Reading substitutions in a minibinder against a MaoC-like protein

The target is a MaoC-like domain-containing protein from Alphaproteobacteria: MSQGPAPNWIALPDAVLDTASAKVDAFARALAGGSPATFPAGHVPATYAFTVFAGAESGGRIEAIARERGAMLVHQAQAFTYHAPLERDRLYAVSLDWHANPERDDRLVLRGRVHDGDGPLLQEFTAEIVLFVNRKEPAHG

The starting binder has 86 residues: MKVLKEKTFESENGKIEVTVRVVRKDDGRILVELDFRAKGEPELSKTIKFDFPPDDDVEDIVELALGLSKEERAELLALADALENL

The binder's fourth strand pairs with the target strand running from Gln76 to Tyr82, while its helix lies near target Leu31, Thr38 and Thr47. All structures and binding effects here are computed, and none has been tested experimentally. Each mutant is built from the incumbent, the best design so far, and compared with it.

A mutant combines Thr47→Glu, Asp51→Ala and Leu79→Ala. Binder Thr47 and Asp51 make backbone hydrogen bonds along the target strand, Asp51 also touches target Thr81, and Leu79 meets target Thr47. Would the binder lose grip? Yes, its predicted grip loosens. No reliable bound arrangement emerges, so the cause is unclear.

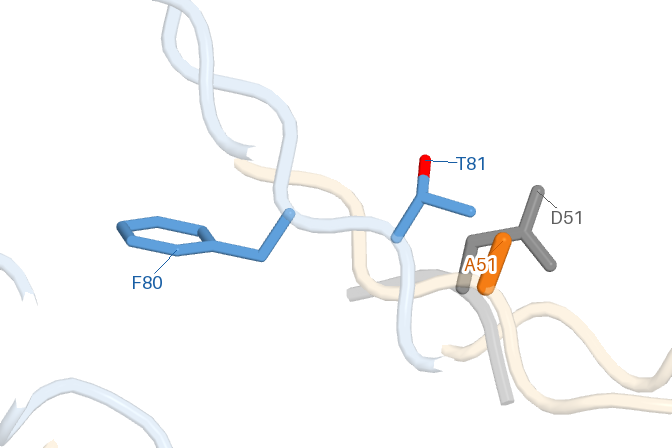
Asp51→Ala beside target Phe80 and Thr81, with the old side chain gray, the new one orange and target residues blue. In every panel, a dashed line is a polar contact in that particular model; a bond that most other predictions lack is treated as absent in the text.

Binder Asp51 pairs with target Phe80 and Tyr82, and binder Phe52 rests against that tyrosine. Do Asp51→Glu and Phe52→Leu strengthen the hold? No, predicted binding gets weaker. Both new residues keep the same partners, so the contacts do not explain the loss.

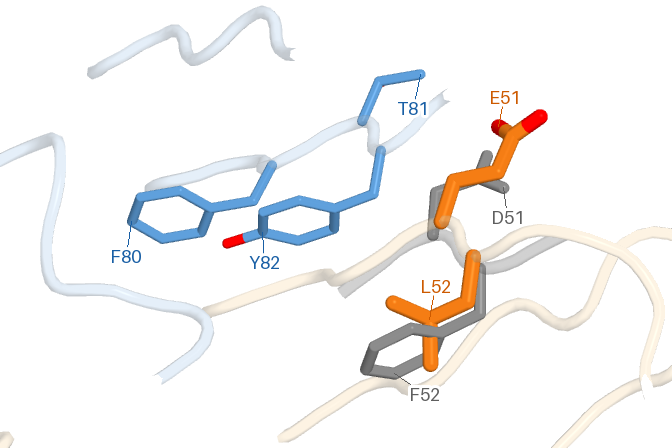
Asp51→Glu and Phe52→Leu beside target Phe80, Thr81 and Tyr82.

Binder Lys2 has no lasting target contact, while Arg29 hydrogen-bonds to the backbone of target Tyr82. Would you expect Lys2→Ile with Arg29→Lys to destabilise the complex? Yes, the modelled complex is greatly destabilised, and its arrangement is uncertain. The shorter lysine may fail to reproduce arginine's bond, though Ile2 could also contribute.

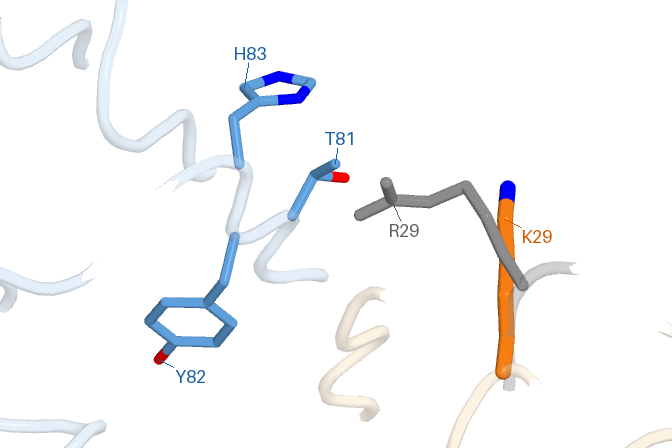
Arg29→Lys near target Thr81, Tyr82 and His83.

Binder Lys49 pairs with the target strand, Phe50 contacts target Thr47, Phe80 and Tyr82, and Leu83 contacts target Phe50 and Gln78. How does binding shift, if at all, with Lys49→Gln, Phe50→Val and Leu83→Tyr? Predicted binding hardly shifts, and the incumbent stays. The binder repositions: Gln49 keeps the pairing, Val50 touches target Ala46, Phe80 and Tyr82, and Tyr83 finds no steady partner. The pairing probably survives because it uses backbone atoms.

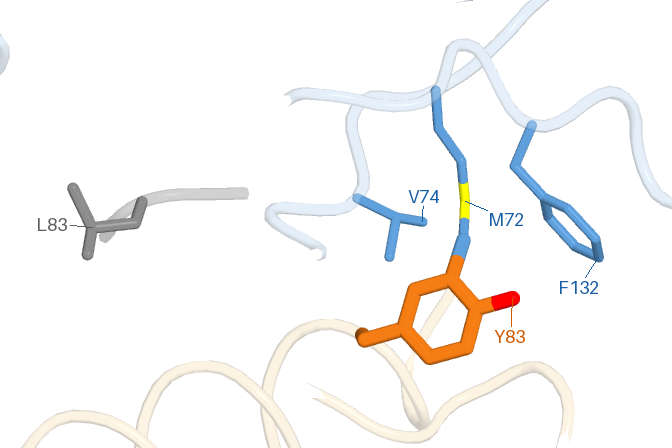
Leu83→Tyr near target Met72, Val74 and Phe132, with the old binder superimposed on the new pose.

Binder Arg29 bonds to target Tyr82, and Glu75 grazes target Leu31 and Phe39. Do Arg29→Pro and Glu75→Asp do anything to binding? Yes, they are predicted to weaken it greatly, leaving no dependable placement. Proline cannot supply arginine's hydrogen bond and tends to disrupt strands, but Asp75 may share the blame.

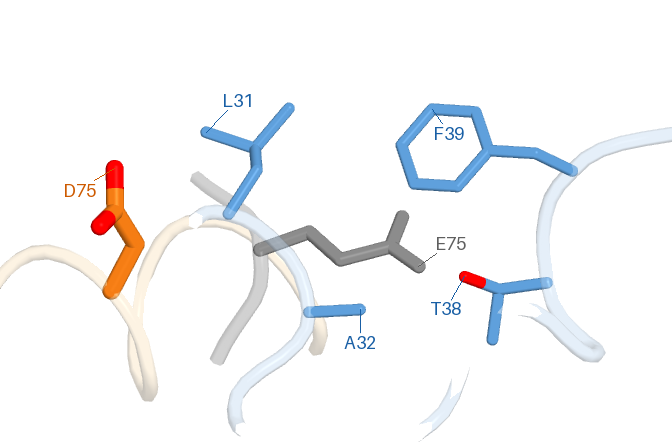
Glu75→Asp near target Leu31, Ala32, Thr38 and Phe39, with the mutant overlaid on the incumbent's pose.

Consider Pro53→Val, Glu75→Asp, Leu79→Ala and Glu84→Asp. Binder Pro53 lies against target Tyr82 and His83, Leu79 meets target Thr47, and the glutamates only brush the target. Would this mutant lose grip? Yes, its predicted grip loosens sharply, and its position is unresolved. Lost nonpolar contact may matter, as may aspartate's poor fit in helices.

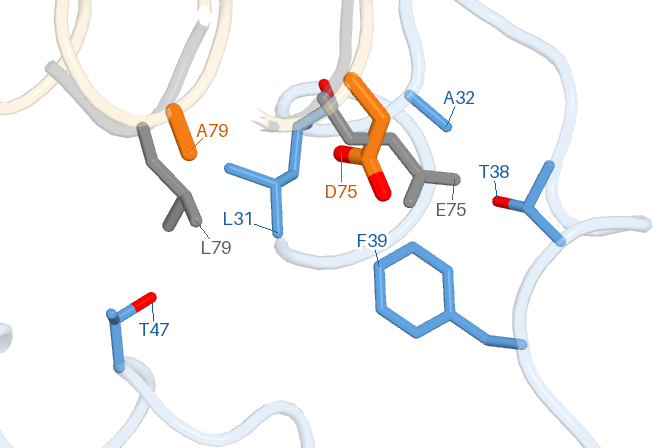
Glu75→Asp and Leu79→Ala near target Leu31, Phe39 and Thr47, with the mutant overlaid on the incumbent's pose.

Binder Phe50 sits against target Thr47, Phe80 and Tyr82, while loop residue Asp57 has no regular partner. Do Phe50→Leu and Asp57→Asn strengthen the hold? Yes, predicted binding strengthens greatly, and this mutant becomes the incumbent. Leu50 keeps the aromatic partners, and Asn57 stays free. The binder resettles, losing Ile48's contact with target Phe80 but bringing Glu43 against target Phe132 and Lys46 into a hydrogen bond with target Gln78. Leucine's size and shape may permit this seating, although Asn57's share is unknown.

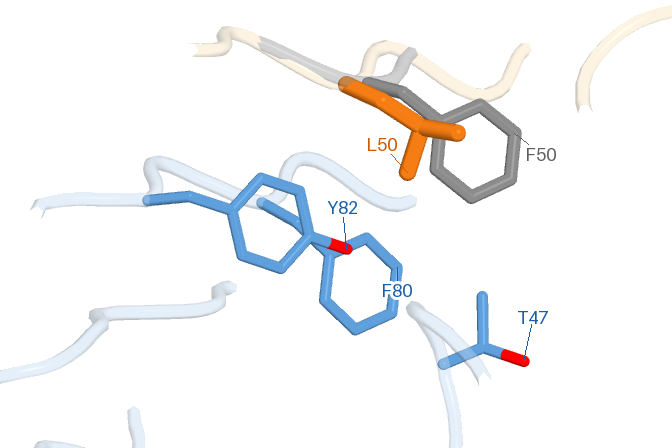
Phe50→Leu beside target Thr47, Phe80 and Tyr82.

In the binder's helix, Leu64 skims target Ala46, while Gly67, Ala78 and Ala82 make no lasting target contact. Would Leu64→Glu, Gly67→Ile, Ala78→Glu and Ala82→Ile destabilise the complex? No, the modelled complex is stabilised, and all four are carried forward. Glu64 lies along target Phe39, Pro45 and Ala46, hydrogen-bonding to His43 and the Ala46 backbone. Ile67 covers target Leu31 and Phe39. Since Glu78 and Ile82 stay unengaged, the gain plausibly comes from these polar bonds and the added nonpolar cover. Binder Phe52 also reaches target Ala46.

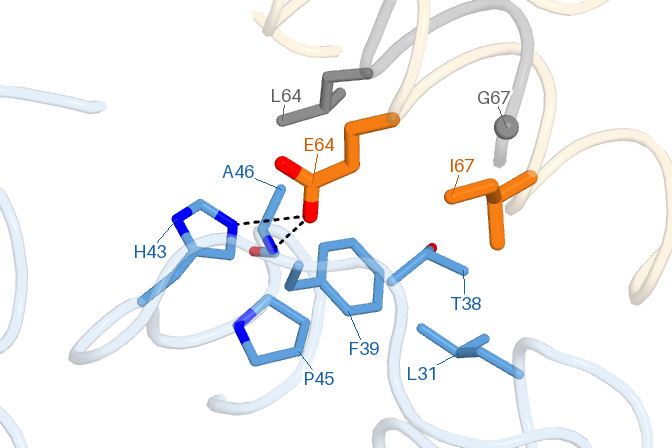
Leu64→Glu and Gly67→Ile among target Leu31, Phe39, His43, Pro45 and Ala46.

Binder Leu44 now touches target Val74, Glu71 touches target Leu31, and Leu83 touches target Phe132. How does binding shift with Leu44→Val, Glu71→Ala and Leu83→Phe? Predicted binding shifts upward, giving a new incumbent. Val44 and binder Leu79 let go of target Val74, but Phe83 spans target Met72, Val74 and Phe132, and Ala71 still meets target Leu31. The ring probably fills its hydrophobic patch better, and removing a charge beside Leu31 may help too.

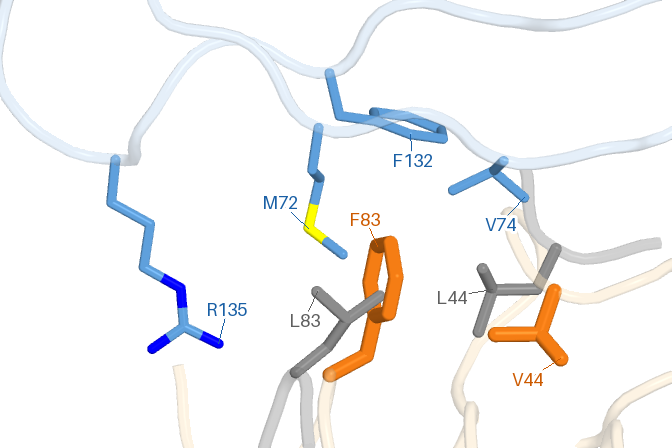
Leu83→Phe and Leu44→Val near target Met72, Val74, Phe132 and Arg135.

Binder Glu43 makes a backbone hydrogen bond with target Gln76 and leans on target Phe132, while Leu68 contacts target Thr47. Do Glu43→Gln and Leu68→Thr do anything to binding? Yes, they weaken it in the prediction. Gln43 retains its partners, but Thr68 scarcely reaches target Thr47. Binder Phe52 loses target Ala46, and Glu64 loses target Phe39. The shorter threonine may leave the helix less well supported.

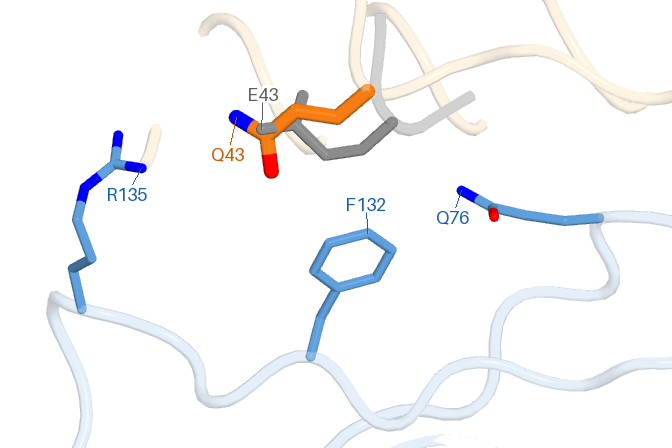
Glu43→Gln beside target Gln76, Phe132 and Arg135.

Take Lys46→Gln, Thr47→Ile, Glu64→Met and Ala71→Phe. Binder Lys46 bonds to target Gln78, Thr47 pairs with the target strand, Glu64 bonds to target His43 and Ala46, and Ala71 meets target Leu31. Would the grip suffer? Yes, the predicted grip is far looser. Ile47 keeps the pairing and Phe71 keeps its partner, but Gln46 only grazes the strand and Met64 merely touches target Ala46. The binder moves, and its Glu43 and Phe83 leave target Phe132. Lost hydrogen bonds are a likely contributor.

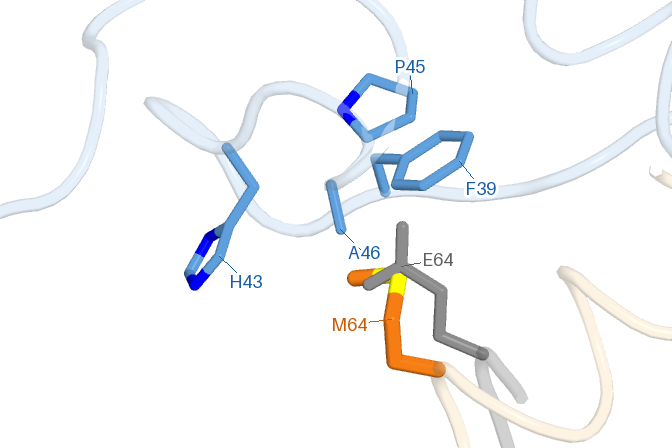
Glu64→Met beside target Phe39, His43, Pro45 and Ala46.

Binder Ile48 lightly touches target Gln78, and Glu64 nestles in the target loop around His43. Do Ile48→Lys and Glu64→Lys strengthen the hold? No, predicted binding gets much weaker. Lys48 gains a hydrogen bond to target Gln78, but Lys64 only brushes target His43, and binder Glu43 loses its partners. The loop seems to suit a hydrogen-bond acceptor, which lysine's charged tip is not.

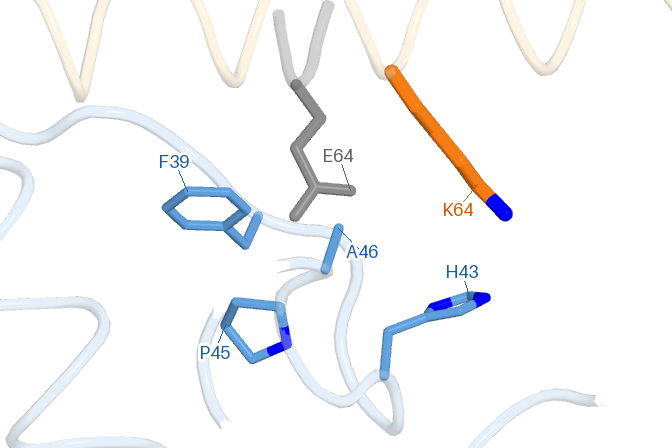
Glu64→Lys beside target Phe39, His43, Pro45 and Ala46.

Binder Thr47 pairs with the target strand, Glu63 is unengaged, Ile67 covers target Leu31 and Phe39, and Ala71 meets that leucine. Would you expect Thr47→Val, Glu63→Arg, Ile67→Leu and Ala71→Gly to destabilise the complex? Yes, the modelled complex is less stable. Val47 still pairs, Arg63 reaches target Pro40, and Gly71 makes a backbone bond with target Leu31, but Leu67 keeps only target Phe39. Reduced side-chain cover over Leu31, or glycine loosening the helix, may outweigh the additions.

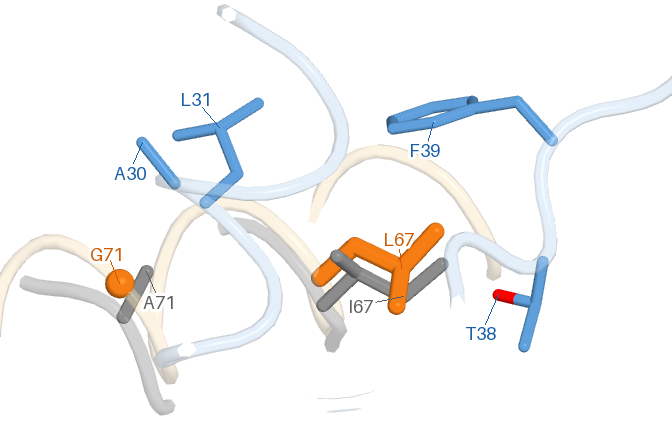
Ile67→Leu and Ala71→Gly near target Ala30, Leu31, Thr38 and Phe39.

Binder Leu50 and Pro53 both contact target Tyr82, and Glu64 bonds to the target's His43 loop. Which way does binding go with Leu50→Asn, Pro53→Tyr and Glu64→Val? Predicted binding falls steeply, with no trustworthy arrangement to inspect. Polar asparagine probably suits the aromatic surface poorly, and valine's side chain cannot hydrogen-bond, but neither effect is isolated.

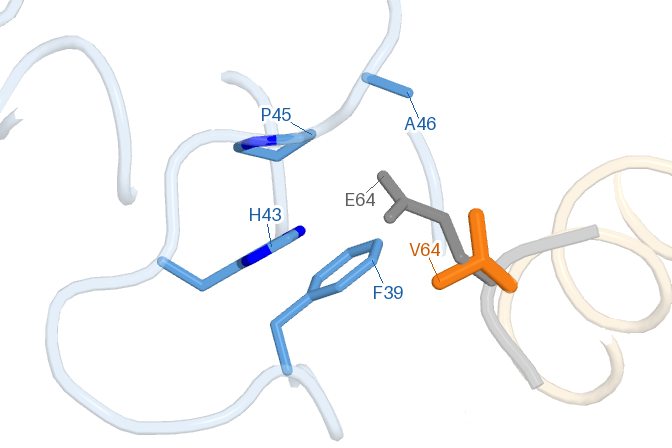
Glu64→Val near target Phe39, His43, Pro45 and Ala46, with the mutant overlaid on the incumbent's pose.

Binder Leu50 touches target Phe80 and Tyr82, Phe52 touches target Ala46 and Tyr82, and Ile67 touches target Leu31 and Phe39. Do Leu50→Phe, Phe52→Lys and Ile67→Leu affect binding? Yes, they are predicted to weaken it greatly. Phe50 trades target Tyr82 for Ala46 and Thr47, Lys52 keeps only target Tyr82, and Leu67 exchanges target Phe39 for Ala32. The binder shifts and its Glu43 disengages, suggesting that the restored ring, perhaps with the other substitutions, disturbs the seating.

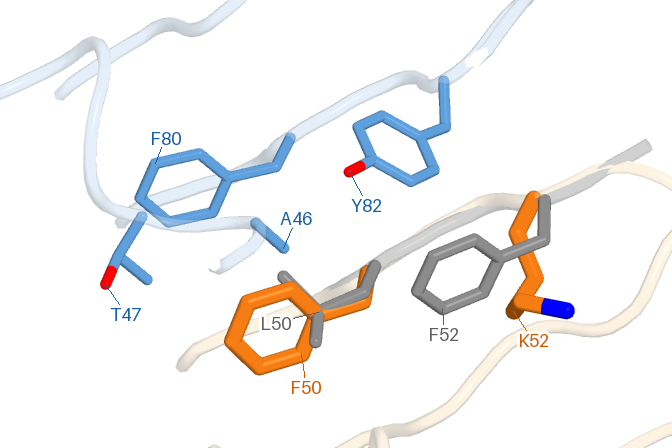
Leu50→Phe and Phe52→Lys beside target Ala46, Thr47, Phe80 and Tyr82.

Consider Ile48→Tyr, Leu50→Val, Glu64→Tyr and Phe83→Trp. Binder Ile48 grazes target Gln78, Leu50 meets target Phe80 and Tyr82, Glu64 bonds to target His43 and Ala46, and Phe83 covers the target's Phe132 patch. Would this mutant lose grip? Yes, its predicted grip loosens greatly. Tyr48 rests on target Gln78, Val50 keeps its partners, and Tyr64 bonds to target Ala46 and Thr47 but loses His43. In the shifted pose, Trp83 has no steady contact and binder Glu43 disengages. The larger rings may crowd the fit.

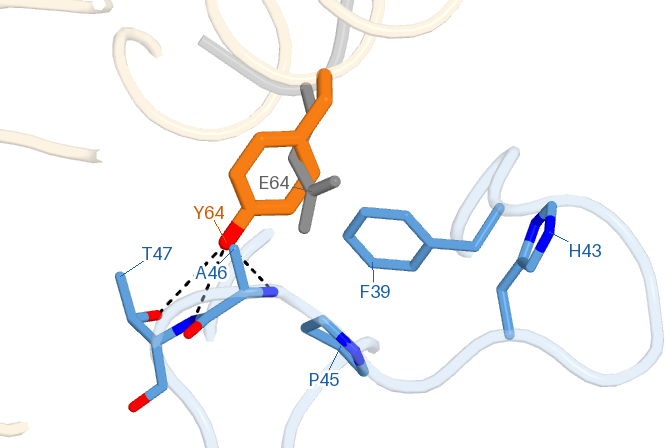
Glu64→Tyr among target Phe39, His43, Pro45, Ala46 and Thr47.

The best design overall is the incumbent completed by Leu44→Val, Glu71→Ala and Leu83→Phe. It has a confidently modelled interface and is predicted to bind far better than the start: MKVLKEKTFESENGKIEVTVRVVRKDDGRILVELDFRAKGEPEVSKTIKLDFPPDDNVEDIVEEALILSKAERAELLELADIFENL

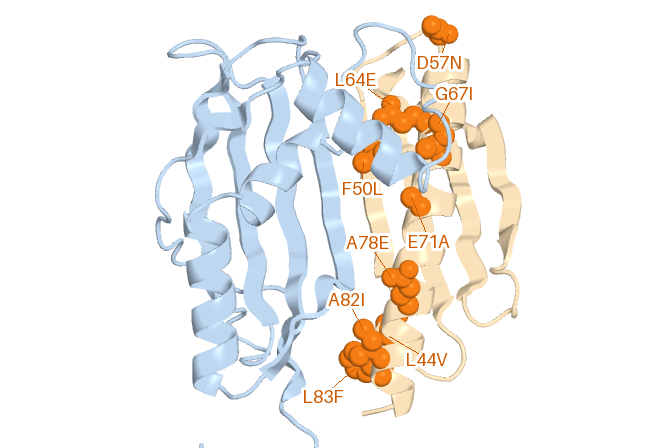
The final complex, with the target pale blue, the binder pale orange and side chains that differ from the start as orange spheres.

The predictions favor a binder whose positions 47, 49 and 51 pair backbone to backbone with the target's Gln76–Tyr82 strand, flanked by binder Arg29, Glu43 and Lys46. Around target Phe80 and Tyr82, they favor a medium aliphatic leucine at 50, followed by Phe52 and Pro53. The helix does best with a hydrogen-bonding glutamate at 64 for the target's His43 loop, and nonpolar Ile67, Leu68 and Ala71 over target Leu31, Phe39 and Thr47. Phenylalanine at 83 suits target Met72, Val74 and Phe132.

They disfavor replacing binder Arg29 or Glu64, putting a polar residue or a ring at 50, shortening Leu68, and enlarging 83 to tryptophan. Every mutant combines substitutions, so each of these preferences is an inference.